# Side-chain replacements in a minibinder against a Sphingobacterium lipocalin-like protein

The target is a lipocalin-like domain-containing protein from Sphingobacterium: MIKKMMYAIVLFSLLTNCAKDKGTPIYDDPKDFQKILSTYIWQPIHVNEGSENQLVNYKPDDCEMDNSYLFLFQDESNEMWLDKGAKSCTAQEGMFELGIFKGKNTNGFTFNKEKATIKFSDSDPYSSYLVAFEGNRLIITSQNNNPTANYIPIKFYFKGVKK

The starting design is an 81-residue minibinder: MVKMSEEDKKEFGRLIDKIIEEVKENGEVSDELIEEINDFLDKQPFPALLIFAFNMVAHELGNFEKFYKKLQKEREKRRKQ

Predicted structure:
């Protein structure tokens, strides 16, 4: 049921685009997120926060914009890898890097195909991150595991670059 | 698109350093530091991202629950004003 609902939602989005343009978006909703995640090197674009009517578009520091991220799906354990560019961030400059990698170059994760979520191996107050695609962009959305909090999701946007 | 200024980066870094210091020395962040953090957040166009970062620092120090409760209490207080 969840897979069909996700498929139906994505198909609906494609149908609206097809009504206007014969060219499909560069990045269709793949049936296998695992394959798409592992195919590309992911590079930061920007971060959004807020609701649809009050979105704020934040540009990461140049040191974070140099980063490349890889998803490795492996039989025993999955790992996300950080490849720092020419400029390394200080702690206060790399908010996604700080939050997810915490000074390391790797973090293990599990991927829930039914919910399209990533859960990192270390205990994480945000418990899981929603994976979505918008055209050729990967969107990782933070979620809150504390249901009593007033939480505003943070959306980290990446573009895929073939290796 | 919004960027963080060099002045704001320095203030953000200073606040992180104080969180680390106070948690290591006292086991929690003081009410005074919580007020400084919220004064900073109130001036930012993207406070949720900065709260995310502050929360992750507190989490690495094993202090997330205490820090989060204090931060949210101050934010609720300010919202009512």
């Amino acid at each position: 049921m969840i897979k069909k609902m996700m498929y139906a939602i994505v198909l609906f989005s494609l149908l609206t685009n097809c009504a206007k343009d014969k060219g499909t978006p560069i990045y269709d909703d793949p049936k296998d997120f695992q394959k798409i995640l592992s195919t590309y090197i992911w590079q930061p674009i920007h971060v959004n926060e807020g609701s649809e009517n009050q979105l704020v578009n934040y540009k990461p520091d140049d040191c974070e914009m140099d980063n490349s991220y890889l998803f490795l799906f492996q039989d025993e354990s999955n790992e996300m890898w950080l490849d720092k560019g020419a400029k390394s961030c200080t702690a206060q400059e790399g908010m996604f890097e700080l939050g997810i990698f915490k000074g390391k170059n790797t973090n293990g994760f599990t991927f829930n195909k039914e919910k399209a979520t990533i859960k990192f191996s270390d205990s994480d107050p945000y418990s899981s991150y929603l994976v979505a695609f918008e055209g050729n962009r990967l969107i990782i959305t933070s979620q809150n595991n504390n249901p009593t909090a007033n939480y505003i999701p943070i959306k980290f946007y990446f573009k895929g670059v073939k290796k | 698109m919004v960027k963080m200024s060099e002045e704001d980066k320095k203030e953000f870094g200073r606040l992180i350093d104080k969180i680390i210091e106070e948690v290591k020395e006292n086991g929690e962040v003081s009410d005074e530091l919580i007020e400084e953090i919220n004064d900073f957040l109130d001036k930012q166009p993207f406070p949720a991202l900065l709260i995310f970062a502050f929360n992750m620092v507190a989490h690495e120090l094993g202090n997330f629950e205490k820090f989060y409760k204090k931060l949210q209490k101050e934010r609720e207080k300010r919202r009512k004003q």

The site combines target strands carrying E49, Y58, I154 and F156, a helix carrying M95 and L98, and loops around Y126 and T148. The binder meets it mainly with helix 3, the preceding loop and its N-terminus. All structures and binding outcomes here are computed, not measured.

Each mutant is compared with the parent sequence, the best design up to that point. Residues belong to the binder unless assigned to the target.

## F46I

F46, in the loop before helix 3, rests against target E49, V56 and Y58. With F46I applied, binding is predicted to be enhanced, and the replacement is carried forward. Isoleucine keeps target E49 and Y58 but releases V56, suggesting that a smaller side chain fits better against these strands.

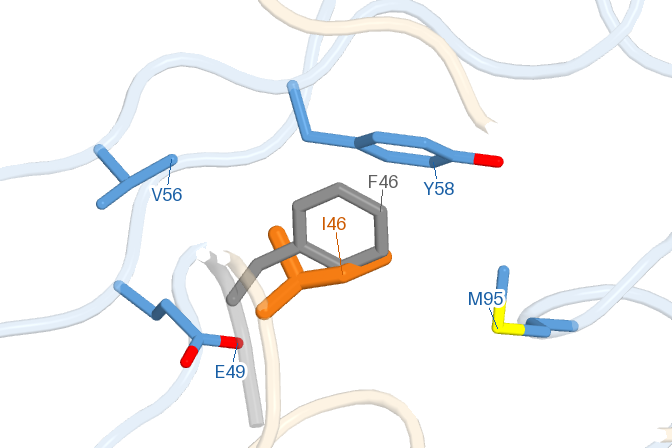
F46I beside target E49, V56 and Y58, with the old side chain gray, the new one orange and target residues blue. In every panel, a dashed line is a polar contact in that particular model; the discussion ignores those that don't recur across predictions.

## I46Y

I46 touches target E49 and Y58. Predicted affinity for the I46Y mutant goes down sharply, so isoleucine stays. Tyrosine reaches target V56, but F52 and N55 lose target Y126. The bulky ring may displace helix 3.

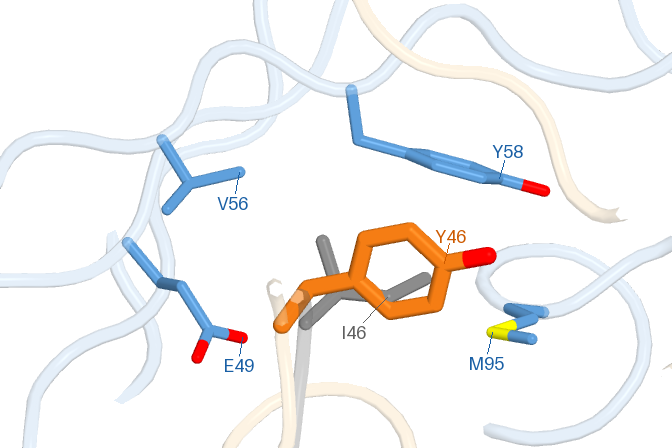
I46Y beside target E49, V56 and Y58.

## L49F+F64R

L49, in helix 3, nestles among target Y58, M95, I154 and F156, while F64, in helix 4, touches target P125. Introducing L49F+F64R greatly lowers predicted affinity, and neither replacement is kept. The mutant cannot be placed reliably on the target, leaving no contacts to explain the loss.

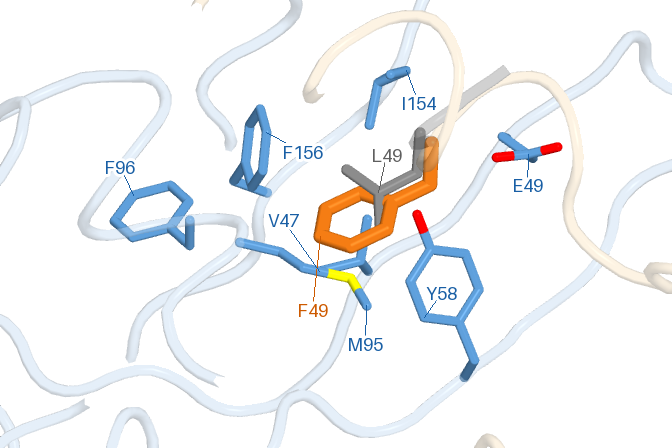
L49F with target Y58, M95, I154 and F156.

## V2D

V2, near the N-terminus, touches target V56 and forms backbone-to-backbone hydrogen bonds with target N57 and K59. The V2D mutant is dropped, as it is predicted to bind far worse. No dependable bound arrangement emerges. Aspartate is charged and suits extended backbones less well than valine, which may undermine the pairing.

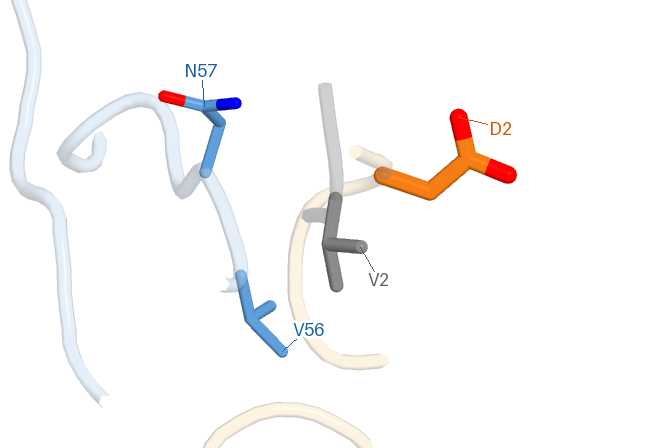
V2D beside target V56 and N57.

## A48T+R79H

A48, in helix 3, sits against target E49, I152 and I154; R79, in helix 4, only grazes target N150. With A48T+R79H applied, modelled binding is greatly reduced, and the parent sequence stands. Threonine adds a hydrogen bond to target E49 but leaves I152, and H79 makes no lasting contact. Crowding at position 48 is plausible, though neither replacement is tested alone.

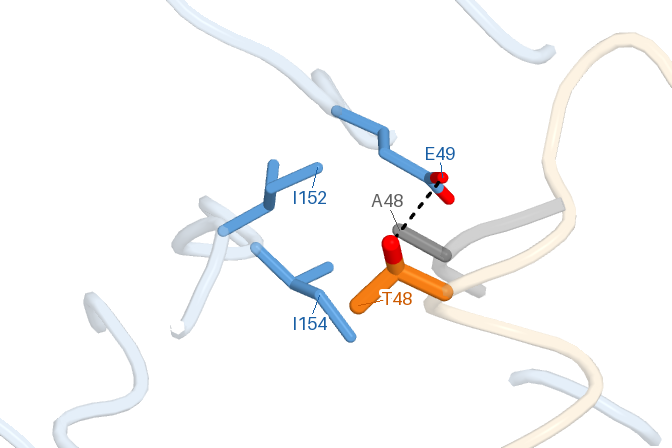
A48T beside target E49, I152 and I154.

## I16H+I46G+F52M+Y68V

I16, in helix 1, has no stable target partner, and Y68, in helix 4, brushes target N144 and T148. I46 touches target E49 and Y58, while F52, in helix 3, meets target G99, Y126, Y129, I154 and F156. Predicted affinity for I16H+I46G+F52M+Y68V goes up, making this the parent sequence.

H16 now reaches target Q92, the G46 backbone hydrogen-bonds to target Y58, and M52 lies against target G99, Y129 and I154. Less bulk and more flexibility may let the binder settle, but no single replacement can be credited.

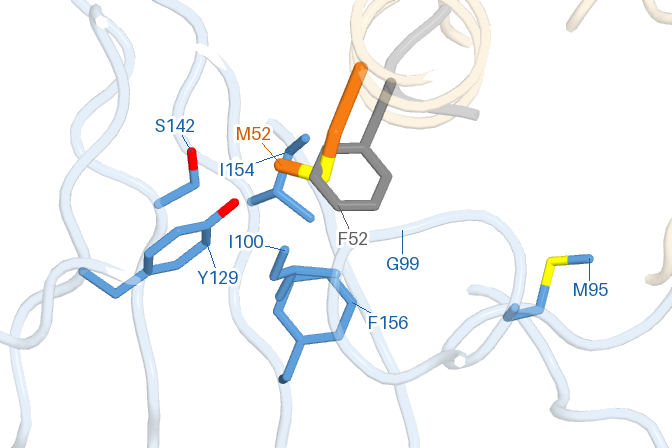
F52M among target G99, Y129, I154 and F156.

## M1W+F12Y

M1 lies against target H46, N57 and K59, and F12, in helix 1, against target Q92 and L98. Introducing M1W+F12Y lowers computed affinity, so both are discarded. Tryptophan adds target Y58, whereas tyrosine loses target L98. That lost nonpolar contact may matter, although the effects cannot be separated.

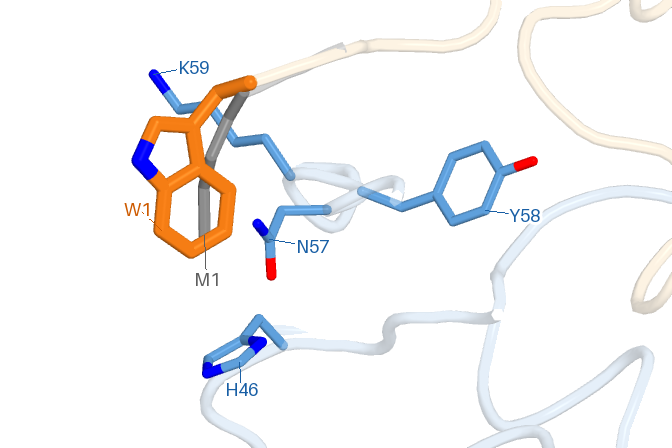
M1W beside target H46, N57, Y58 and K59.

## F64M+E65Q

In helix 4, F64 now covers target D124, P125 and Y126, and E65 hydrogen-bonds to the same tyrosine. The F64M+E65Q mutant is set aside, with weaker predicted binding. Methionine retains only target Y126, and glutamine has no persistent partner, which probably loosens the hold on this loop.

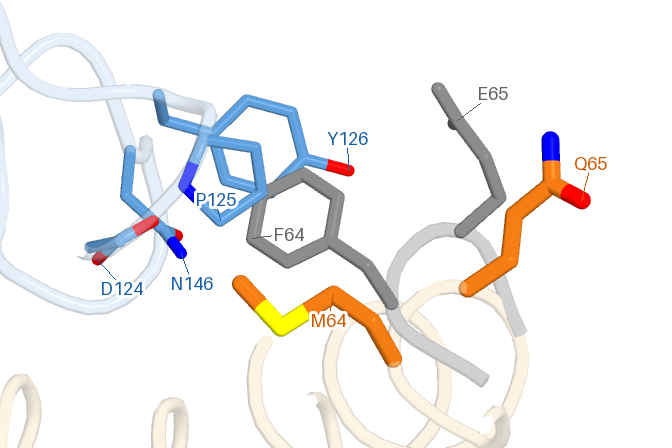
F64M+E65Q beside target D124, P125 and Y126.

## E65W

E65 both leans on target Y126 and hydrogen-bonds to it. With E65W applied, binding is expected to be reduced, and glutamate stays. Tryptophan touches target P125 and Y126 without the hydrogen bond. Added surface apparently fails to repay the polar interaction, which glutamine also lacks.

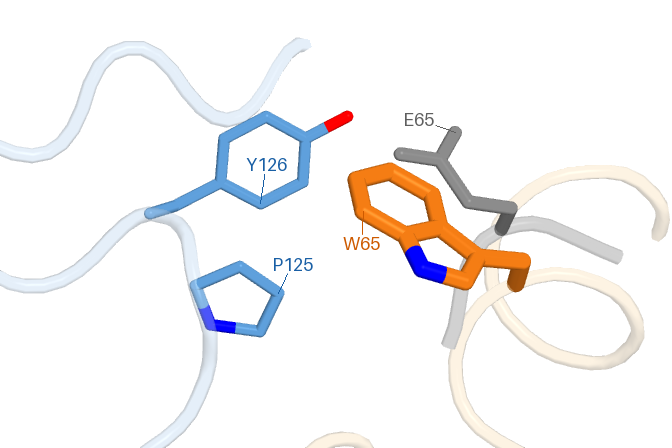
E65W beside target P125 and Y126.

## F12W+L49F+I51A+M52H

F12 touches target Q92 and L98. Along helix 3, L49 meets target V47, Y58, M95 and F156, I51 meets target T148 and A149, and M52 meets target G99, Y129 and I154. Predicted affinity for F12W+L49F+I51A+M52H goes down steeply, and none is retained.

W12 adds target M95 and F49 keeps leucine's partners, but A51 disengages. H52 hydrogen-bonds to the backbone of target G99 while losing Y129. Burying polar histidine or crowding position 49 could each contribute.

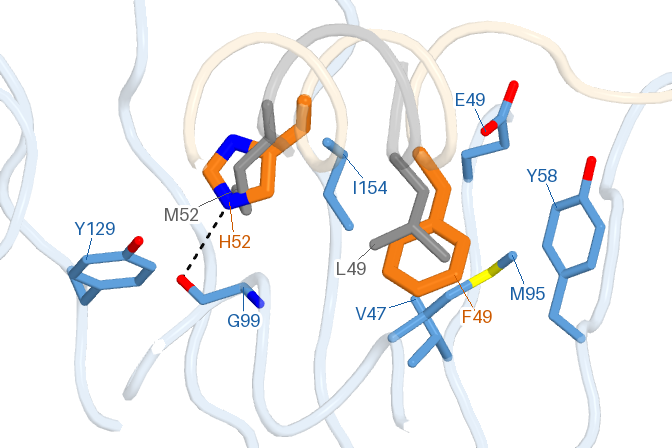
L49F+M52H among target Y58, M95, G99, Y129 and I154.

## L49H+N55L+V68R+Q72L

L49 occupies the hydrophobic pocket beside target Y58. N55, in helix 3, and V68 skim target N146 and T148; Q72, in helix 4, touches target P147 and hydrogen-bonds to the T148 backbone. Introducing L49H+N55L+V68R+Q72L lowers predicted affinity severely, leaving the parent sequence unchanged. The modelled complex is too uncertain to interpret, though a polar ring in the pocket is one possible cause.

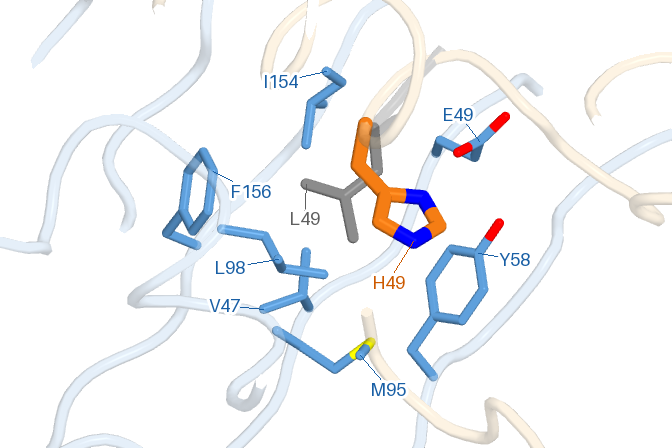
L49H, overlaid on the parent's pose, with target V47, Y58, M95 and F156.

## I51T+A53M

In helix 3, I51 contacts target T148 and A149, and A53 contacts target L98. The I51T+A53M mutant is predicted to bind better and becomes the parent sequence. Threonine keeps target T148, while methionine spans target M95 and L98. H16 also gains a hydrogen bond to the backbone of target A91. Fuller nonpolar coverage of the target helix may help, but the gain belongs to the pair.

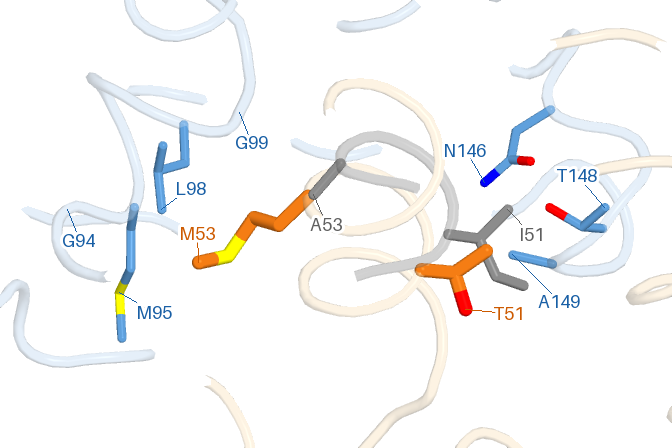
I51T+A53M beside target M95, L98, T148 and A149.

## V2I+L49R+F64Y+R75K

V2 pairs with the backbone of target N57 and K59, L49 fills its pocket, F64 touches target P125, and R75, in helix 4, grazes target T148. With V2I+L49R+F64Y+R75K applied, predicted binding is much reduced, and the mutant is discarded. Y64 gains hydrogen bonds to target D124 and N146, but R49 loses target F156. The cost of burying a charge plausibly outweighs the new bonds.

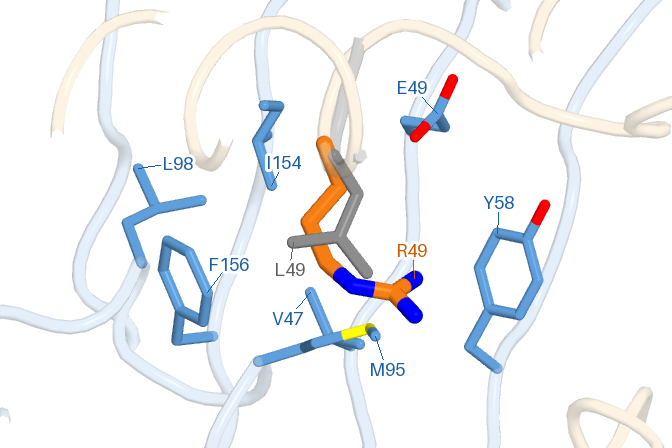
L49R among target V47, Y58, M95 and F156.

## L49V+N55D+E60M+V68L

L49 sits in its pocket, and N55 hydrogen-bonds to target Y126 and T148. E60, in helix 3, forms a salt bridge with target K104, and V68 touches target T148. Predicted affinity for L49V+N55D+E60M+V68L goes down greatly, so the parent sequence remains. No trustworthy placement is found. An underfilled pocket and removal of the salt bridge are possible reasons.

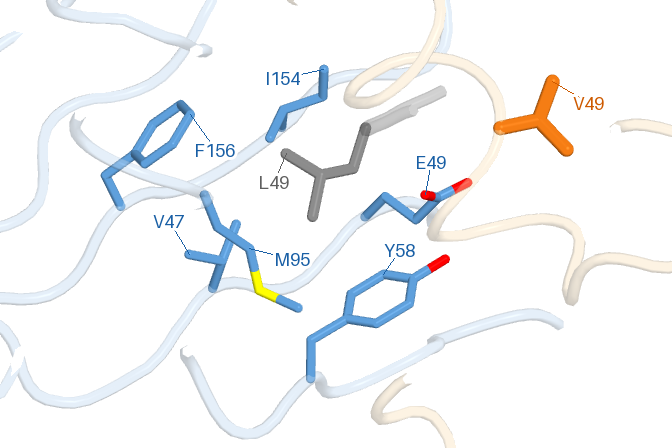
L49V, overlaid on the parent's pose, with target V47, Y58, M95 and F156.

## M1R+M4I+P45Q+A48Y

Loop residues M1, M4 and P45 touch the target around N57, at M95 and at V56, respectively; A48 meets target E49, I152 and I154. Introducing M1R+M4I+P45Q+A48Y sharply lowers computed affinity, and none is kept. R1 hydrogen-bonds to target I45, H46 and N57, but Y48 loses target I154 and L49 loses target F156. A large residue at position 48 may shift helix 3, though the other replacements could share responsibility.

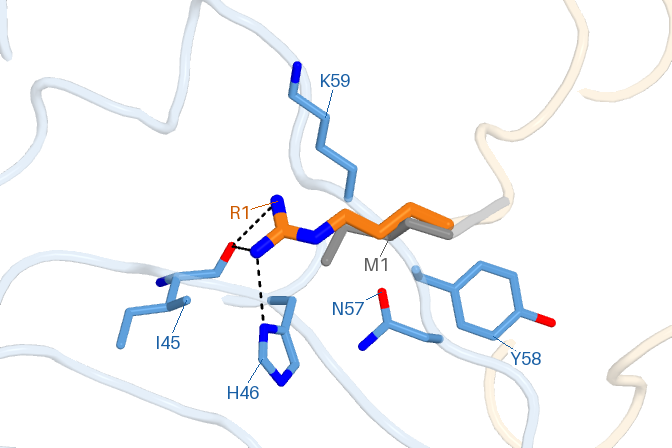
M1R beside target I45, H46, N57 and K59.

## The final design

The best design carries I16H+F46G+I51T+F52M+A53M+Y68V: MVKMSEEDKKEFGRLHDKIIEEVKENGEVSDELIEEINDFLDKQPGPALLTMMFNMVAHELGNFEKFVKKLQKEREKRRKQ

Its interface is confidently modelled, and its predicted binding is far better than that of the starting design.

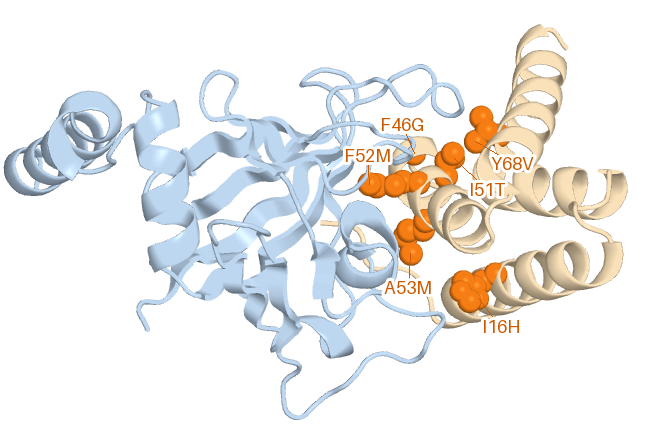
The final complex, with the target pale blue, the binder pale orange and side chains that differ from the start as orange spheres.

## What this target wants from a binder

The predictions favor an interface centred on helix 3: small alanine at 48, leucine at 49, and flexible, nonpolar methionines at 52 and 53. Just before the helix, they prefer isoleucine or glycine at 46 to an aromatic ring. Every mutant that replaces L49 or enlarges A48 fares far worse, although each also carries other replacements.

Around this core, the favored design uses V2 for backbone pairing, F12 against target L98, H16 beside target Q92 and F64 against target P125. Polar side chains secure the rim, with N55 bonding to target Y126 and T148, and E60 pairing with target K104.

The predictions discourage aspartate at 2, tryptophan at 65, bulk at 46 or 48, and polar or charged groups at 49. Extra hydrogen bonds elsewhere do not appear to compensate for a poorly fitted hydrophobic core.